# Substitutions in a nanobody designed against IsdG

The target was the heme-degrading monooxygenase IsdG.

Target sequence: MFIAMNRFRIAKGQEDAFERIWLGRDSRLAELPGFLGFHLLKGPAAEDHTLYASHSSWASRADFDNWTQSEQFRSAHSSSGAGAGPGLYLGPPQFEGFEVRQTVPAAA

Starting nanobody, numbered sequentially rather than by an antibody scheme: EVQLVESGGGVVQPGGSLRLSCVASRIGYSMPQIAWYRQTPGNQRDWLATIMPGNMTMYADSVKGRFTVSRDNAKNTVYLQMNSLRPEDTALYYCRDEINRYWGQGTLVTVSS

Predicted structure:
Amino acid sequence: MFIAMNRFRIAKGQEDAFERIWLGRDSRLAELPGFLGFHLLKGPAAEDHTLYASHSSWASRADFDNWTQSEQFRSAHSSSGAGAGPGLYLGPPQFEGFEVRQTVPAAA
Amino acid sequence: EVQLVESGGGVVQPGGSLRLSCVASRIGYSMPQIAWYRQTPGNQRDWLATIMPGNMTMYADSVKGRFTVSRDNAKNTVYLQMNSLRPEDTALYYCRDEINRYWGQGTLVTVSS
Repeated sequence: MFIAMNRFRIAKGQEDAFERIWLGRDSRLAELPGFLGFHLLKGPAAEDHTLYASHSSWASRADFDNWTQSEQFRSAHSSSGAGAGPGLYLGPPQFEGFEVRQTVPAAA
Repeated sequence: EVQLVESGGGVVQPGGSLRLSCVASRIGYSMPQIAWYRQTPGNQRDWLATIMPGNMTMYADSVKGRFTVSRDNAKNTVYLQMNSLRPEDTALYYCRDEINRYWGQGTLVTVSS
């Protein structure tokens, strides 16, 4: 299992604008082989930003890589213009990929 | 291995425009998350813009409203459109694949009167 995350440093006061961008996306992720789930995560507030992360789970790294090279990825779009807001991002999205080494399932 | 190649740099007068291109060395590589950076001598690379899946775009405050990042899926090319250029925009411009961490070699933009 592979987990892909992007971390975003969102300027204080811009949290709702950022969340609207993600709610307006048509990602087509559910069409992809090996896709297991997606979360948009709101993290801790710092002095100048609120941390957010996108979190997607995949059956394998190969399934994630296939998505990045897929027609669904190439044809995906956002119709939202909210991403043009002033001072929304304090830096680039930071991508991190994780291979899952342990899973502890919930009790049945 | 994939390398990124920037092009479109050159000399332009203040107030002018340039469009930079970023392509991958491997045919068919779709460049999933591409960012543009620039660097002046003796300084760190400054982030300018990122384009993500779904053509979601993000900009540093310093270039917002003047620079636009876009993607042409048919050509597997990412562009940086730079308008209202100023002498302080003079730099070496790089694209980077943020997922696989591939850098380009850079294209020089000089804005001078």

All structures and binding outcomes here were computational predictions, and none was measured.

## CDR2 against the target's Pro93

The first mutant, T50D in CDR2, was predicted to bind far worse than the starting nanobody, which remained the working design. Binder Thr50 rested against target Pro93, and Asp50 did too. Elsewhere, however, hydrogen bonds were lost from binder Gly54 and Asp61 to the backbone of target Ser78 and Gly87, respectively. A carboxylate is costly to strip of water, and a nonpolar proline ring probably offered little in return.

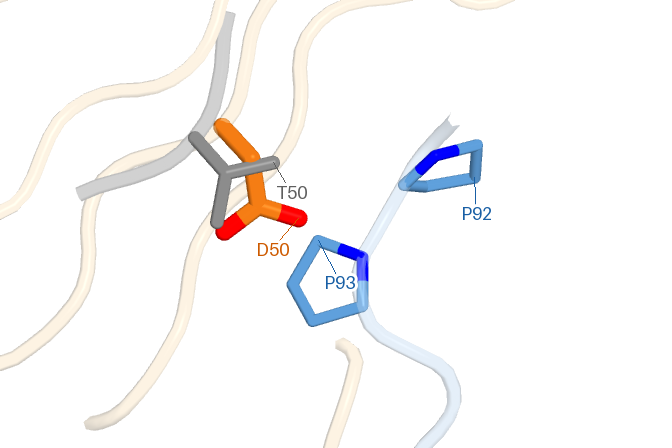
T50D beside target Pro92 and Pro93, with the old side chain in gray, the new one in orange and the target's residues in blue. Here and below, any dashes link polar atoms that lie close in one sampled model; the discussion ignores those that don't recur across predictions.

M58I, further along CDR2, was predicted to be tolerated, but brought no gain and was not kept. Met58 had reached target Phe8, Tyr89 and Pro93, whereas the shorter, branched isoleucine met only Tyr89 and Pro93. The backbone of binder Ser30 also lost its hydrogen bond to target Gln69. Reaching Phe8 from position 58 was apparently dispensable.

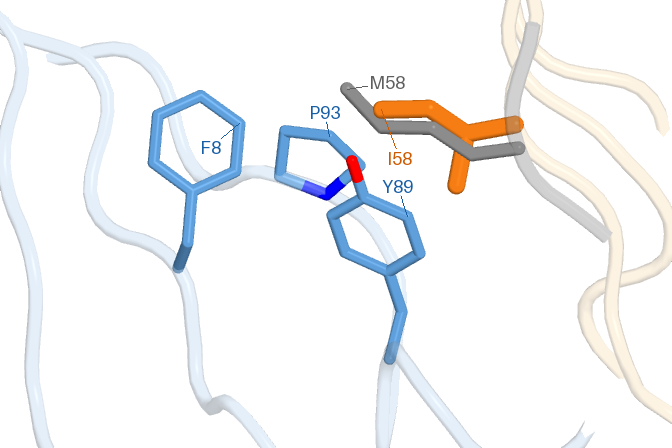
M58I shown with target Phe8, Tyr89 and Pro93.

With T50R, the modelled interaction became much weaker, and the substitution was dropped. Threonine had lain against target Pro93, but the arginine mutant could not be placed on the target with any certainty, so there were no new contacts to interpret. Since both charges had now fared badly, the site seemed a poor home for charged groups, and arginine's bulk may have added to the problem.

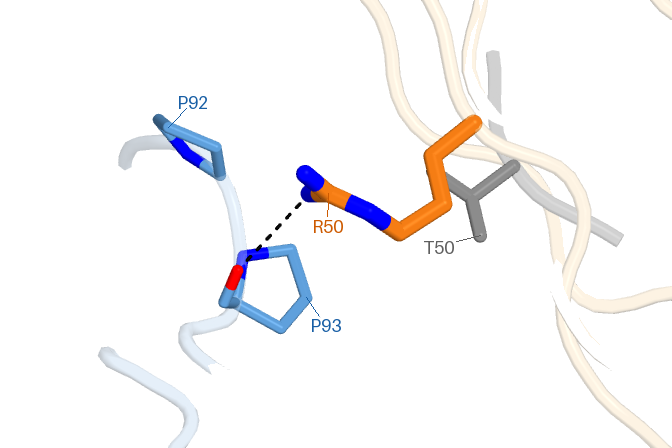
T50R shown with target Pro92 and Pro93.

## Nonpolar contacts from CDR3 and CDR2

Shortening a CDR3 side chain with I99V left predicted binding about the same, so Ile99 stayed. Isoleucine had touched target Phe64 and Phe95, while valine, smaller by a methylene group, retained only Phe95. Binder Ser30 meanwhile gained a hydrogen bond to target Thr68 and lost its backbone bond to Gln69. Either branched hydrocarbon appeared adequate for this aromatic patch.

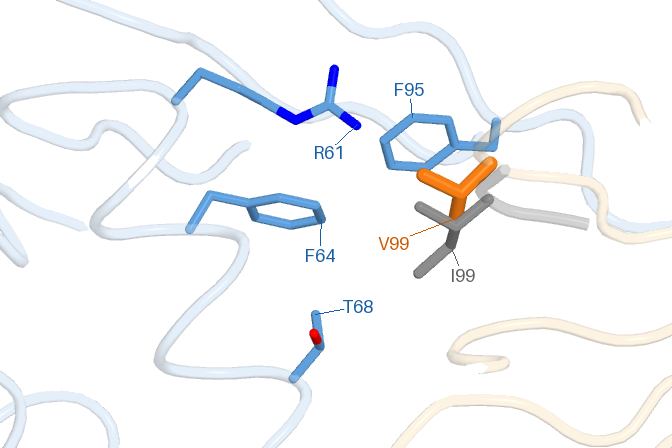
I99V among target Arg61, Phe64, Thr68 and Phe95.

M58A was predicted to be advantageous, and this mutant became the working design. Alanine gave up methionine's contact with target Phe8 but still met Tyr89 and Pro93. Around it, binder Trp47 gained contact with target Pro93 and binder Met52 with target Trp22, although the bond from binder Ser30 to target Gln69 disappeared. A small side chain may have let its neighbours settle closer, which would also explain why the bulkier isoleucine had brought no benefit.

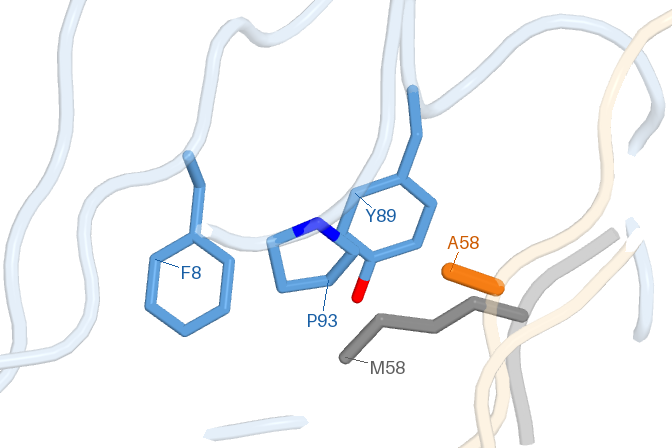
M58A next to target Phe8, Tyr89 and Pro93.

Made on top of M58A, T50I was far inferior by the score and was discarded. Isoleucine contacted target Pro93 as threonine had, but binder Trp47 and Ala58 both lost that proline, and binder Met52 lost target Trp22. Charge alone therefore could not explain the sensitivity of position 50. Taken together, aspartate, arginine and isoleucine suggested a need for threonine's compact shape, and perhaps its neutral hydroxyl.

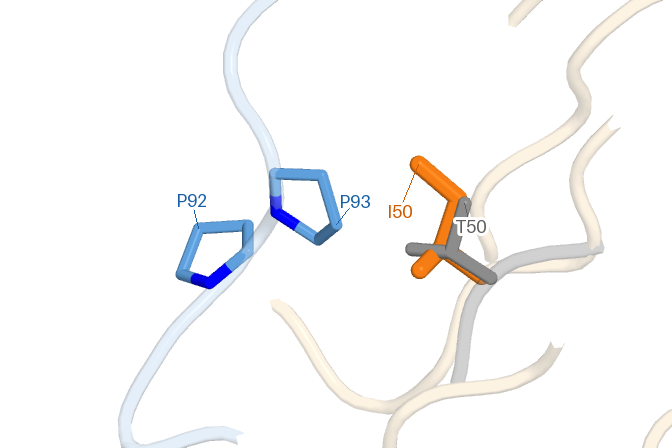
T50I alongside target Pro92 and Pro93.

## The CDR2 turn between target loops

The CDR2 mutant G54S was predicted to bind better, and the substitution joined M58A in the working design. Gly54 had only grazed target Ala76, His77 and Ser78. Serine kept those marginal contacts and also came just within reach of target Arg25, Asp26 and Ser27 on another loop. A small hydroxyl-bearing side chain plausibly suited these largely polar surroundings, but no new hydrogen bond or firm packing appeared to explain the gain.

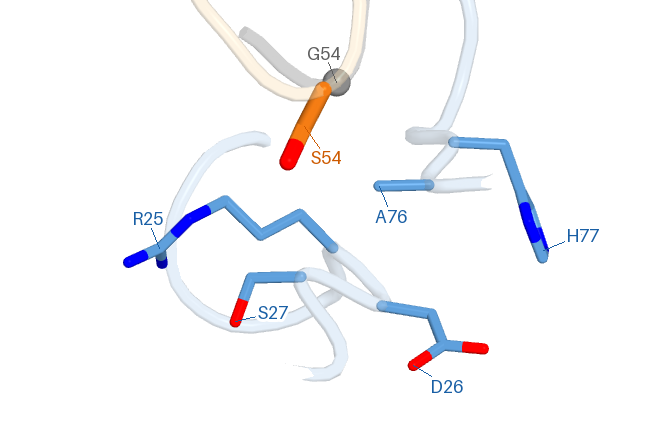
G54S with target Arg25, Asp26, Ser27, Ala76 and His77.

## CDR1 along the target's helical surface

P32A in CDR1 made no appreciable difference to the modelled interaction and was not carried forward. Alanine sat against target Thr68 and Phe73 just as proline had, suggesting that a small nonpolar group sufficed without the ring. New hydrogen bonds linked binder Lys64 to the backbone of target Gly81, and the backbones of binder Gly65 and target Ala82, yet they yielded no net advantage.

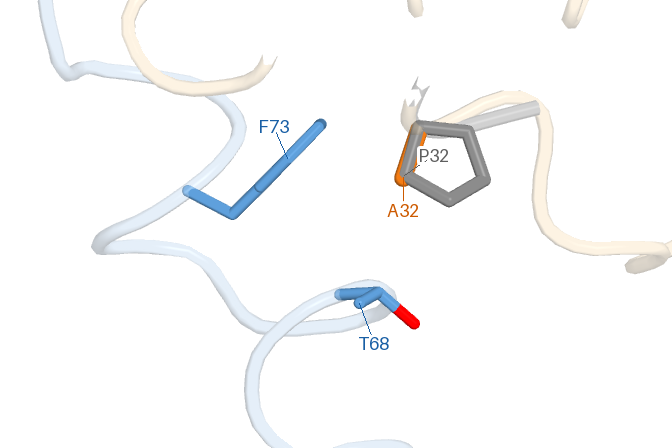
P32A facing target Thr68 and Phe73.

In the same loop, S30R was predicted to be damaging, so serine was retained. Ser30 had formed a hydrogen bond to the backbone of target Thr68. Arg30 instead lay against target Gln69 and bonded to it through its own backbone. Binder Thr57 gained a bond to the backbone of target Ser80 and binder Tyr59 met target Gly81, but binder Pro32 lost target Phe73 and binder Met56 lost target Ser78. The long side chain may have shifted the nanobody into a poorer fit.

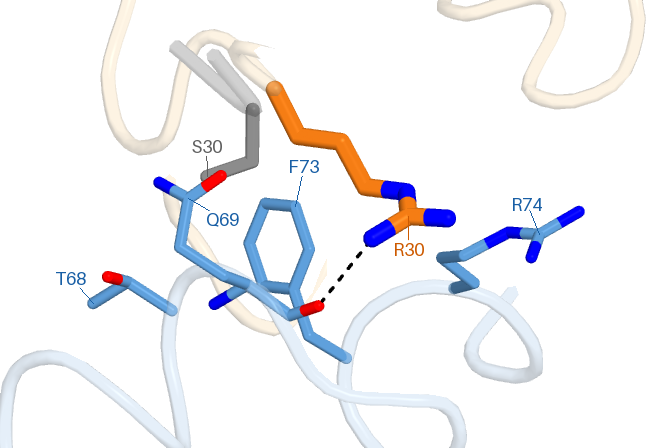
S30R with target Thr68, Gln69, Phe73 and Arg74.

## CDR3 at the rim of the interface

The conservative CDR3 substitution R101K was neutral by the score, leaving the working design unchanged. Arg101 had only skimmed target Phe95 and Glu96, whereas lysine donated a hydrogen bond to the Phe95 backbone. At the edge of an interface, such a bond competes with water and restrains a flexible side chain, which may be why it added nothing evident.

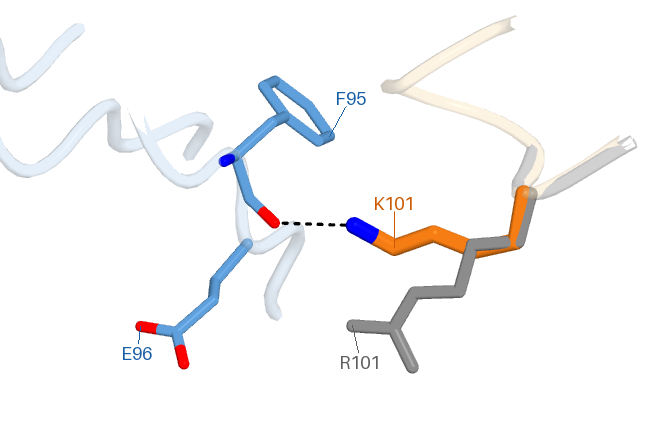
R101K near target Phe95 and Glu96.

Predicted binding weakened with the adjacent N100P, which was rejected. Asn100 had made glancing contact with target Arg61, and proline found no consistent partner. Over in CDR2, binder Asn55 gained contact with target His77 while binder Met56 lost target Ser78. Because proline restricts the backbone and lacks an amide hydrogen, altered loop geometry seemed a likelier cause than the loss of so faint a contact with Arg61.

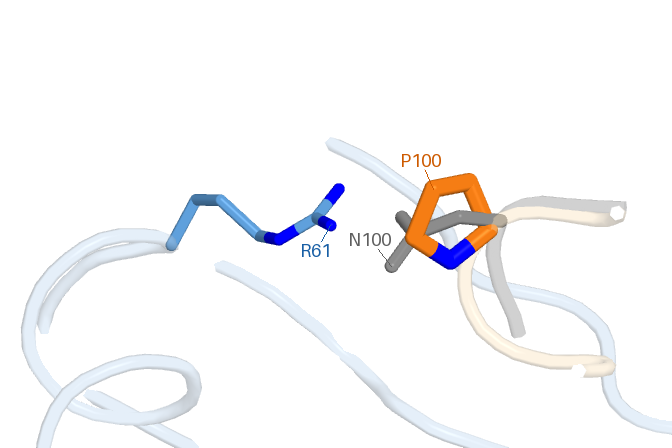
N100P shown with target Arg61.

## The aromatic patch and its borders

M52L in CDR2 was predicted to bind worse, and methionine stayed. In the working design, Met52 spanned target Phe8, Trp22 and Pro93, while leucine held Phe8 and Pro93 but missed Trp22. Both side chains are hydrophobic, so the difference probably lay in shape: unbranched, flexible methionine can extend toward a ring that leucine cannot easily reach.

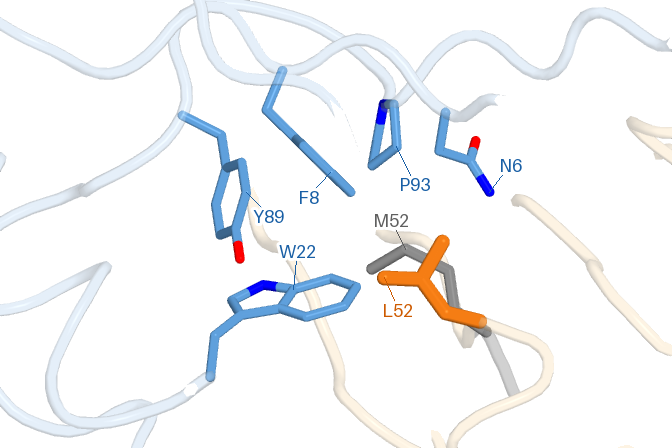
M52L amid target Asn6, Phe8, Trp22, Tyr89 and Pro93.

T57I, also in CDR2, was inferior to the working design by the score and was set aside. Thr57 had lightly brushed target Tyr89, and isoleucine brushed both Tyr89 and Gly81, while binder Met56 lost its contact with target Ser78. The substitution thus removed a hydroxyl without finding a snug site for the added hydrocarbon, and it may have disturbed the neighbouring methionine.

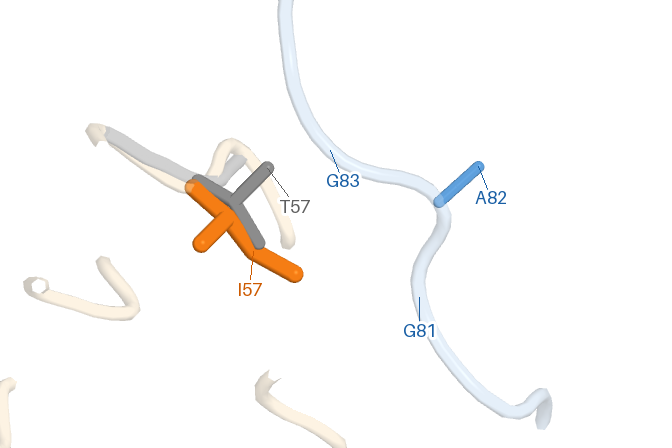
T57I beside target Gly81, Ala82 and Gly83.

In CDR3, E98D was predicted to be tolerated, without an improvement that would carry it forward. Glu98 had been at the limit of contact with target Phe95, and aspartate was similarly peripheral to Pro93 and Phe95. With the charge preserved and neither side chain closely engaged, the difference in length seemed unimportant.

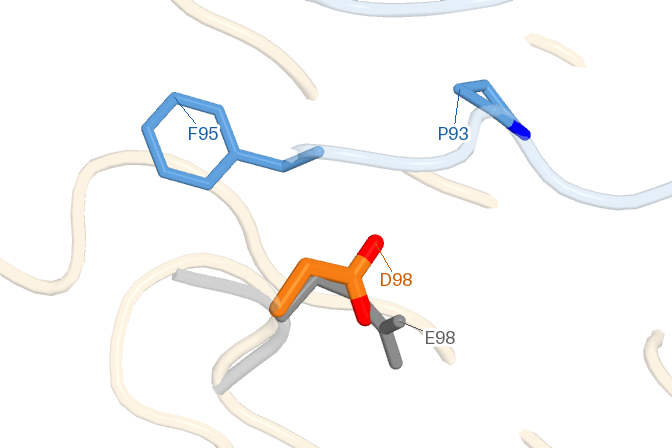
E98D near target Pro93 and Phe95.

## CDR2 beside the target's glycine-rich loop

The modelled interaction got weaker with N55Y, so Asn55 remained in the CDR2 turn. Asparagine had made only faint contact with target Ala76 and Ser78. Tyrosine pressed more firmly on Ala76, but binder Trp47 lost target Pro93 and binder Met56 lost target Ser78. Accommodating the large ring apparently cost more across the interface than it earned locally.

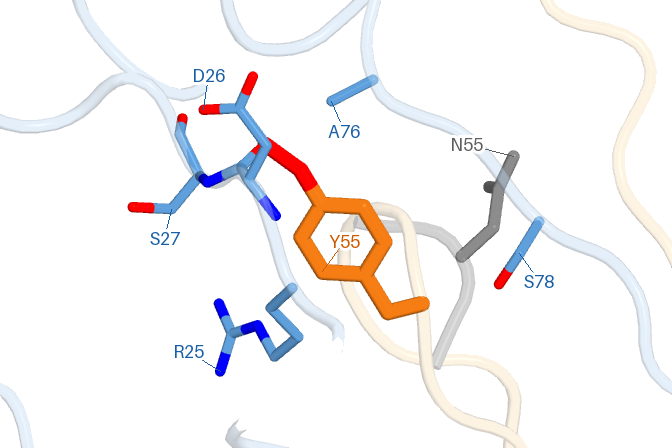
N55Y with target Arg25, Asp26, Ser27, Ala76 and Ser78.

Y59F, at the end of CDR2, came out about level by the score and was not adopted. Tyr59 had grazed target Ala82 and Tyr89, and phenylalanine grazed only Tyr89, while binder Ser54 made closer contact with target His77. The tyrosine hydroxyl therefore seemed to contribute little to predicted binding.

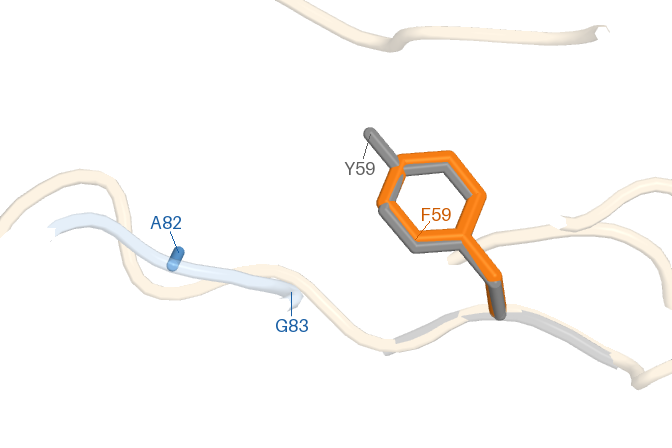
Y59F next to target Ala82 and Gly83.

## CDR1 against the target's strands

Q33G in CDR1 was predicted to be severely damaging, and glutamine was kept. Gln33 had formed a hydrogen bond with Asn6 on a target strand, whereas the glycine mutant gave no reliable bound arrangement. Amide groups can both donate and accept hydrogen bonds, so this pairing may have helped to position the nanobody. Glycine also loosens the backbone and leaves empty space, however, and this mutant could not separate those effects.

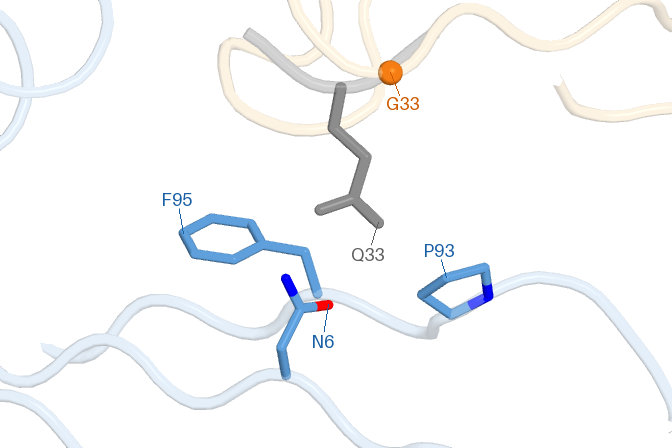
Q33G shown with target Asn6, Pro93 and Phe95.

## The interface as a whole

The best design overall was M58A/G54S. It was predicted to bind far better than the starting nanobody, and its interface was modelled with confidence.

Final sequence: EVQLVESGGGVVQPGGSLRLSCVASRIGYSMPQIAWYRQTPGNQRDWLATIMPSNMTAYADSVKGRFTVSRDNAKNTVYLQMNSLRPEDTALYYCRDEINRYWGQGTLVTVSS

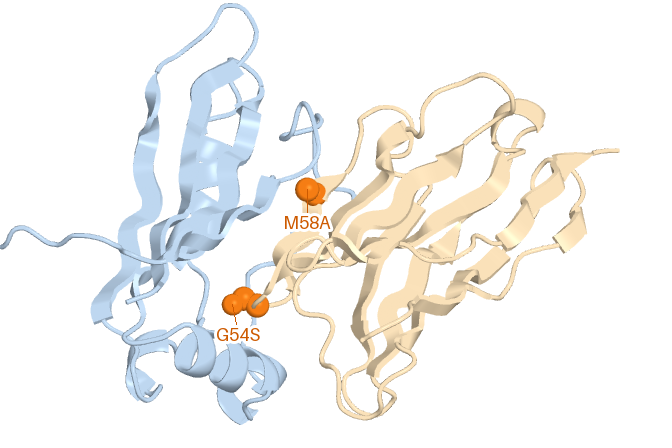
The whole final complex, with the target in pale blue, the binder in pale orange and the side chains changed by M58A/G54S as orange spheres.

The predictions favored a closely fitted, mostly nonpolar surface around target Pro93, supplied by binder Trp47, Thr50, Met52 and Ala58. Size and shape mattered here: threonine was preferred at 50, alanine at 58, and at 52 a methionine able to reach target Phe8 and Trp22. Binder Met56 extended this surface to target Ile21, Trp22, Arg25 and Ser78. Other aromatic residues were covered by binder Pro32 and Pro53 at target Phe73, with Pro53 also on Trp67, and by binder Ile99 at target Phe64 and Phe95. Smaller nonpolar side chains were acceptable at 32 and 99.

Among polar positions, the predictions favored binder Gln33 opposite target Asn6, binder Ser30 at the backbone of target Thr68, and serine over glycine at binder position 54. The framework took part as well, although it was never varied: binder Lys64 bonded to the backbone of target Gly85 and Pro86, binder Asn73 bonded to that of target Arg74, and binder Arg71 leaned on target Phe73.

The binder changes to avoid, by these predictions, were above all charge or extra bulk at 50 and removal of the side chain at 33, followed by arginine at 30, leucine at 52, tyrosine at 55, isoleucine at 57 and proline at 100. Conservative swaps at 59, 98 and 101 made little difference. Extra contacts at the rim did not reliably help, and the favored substitutions introduced small side chains that preserved or extended their neighbours' packing.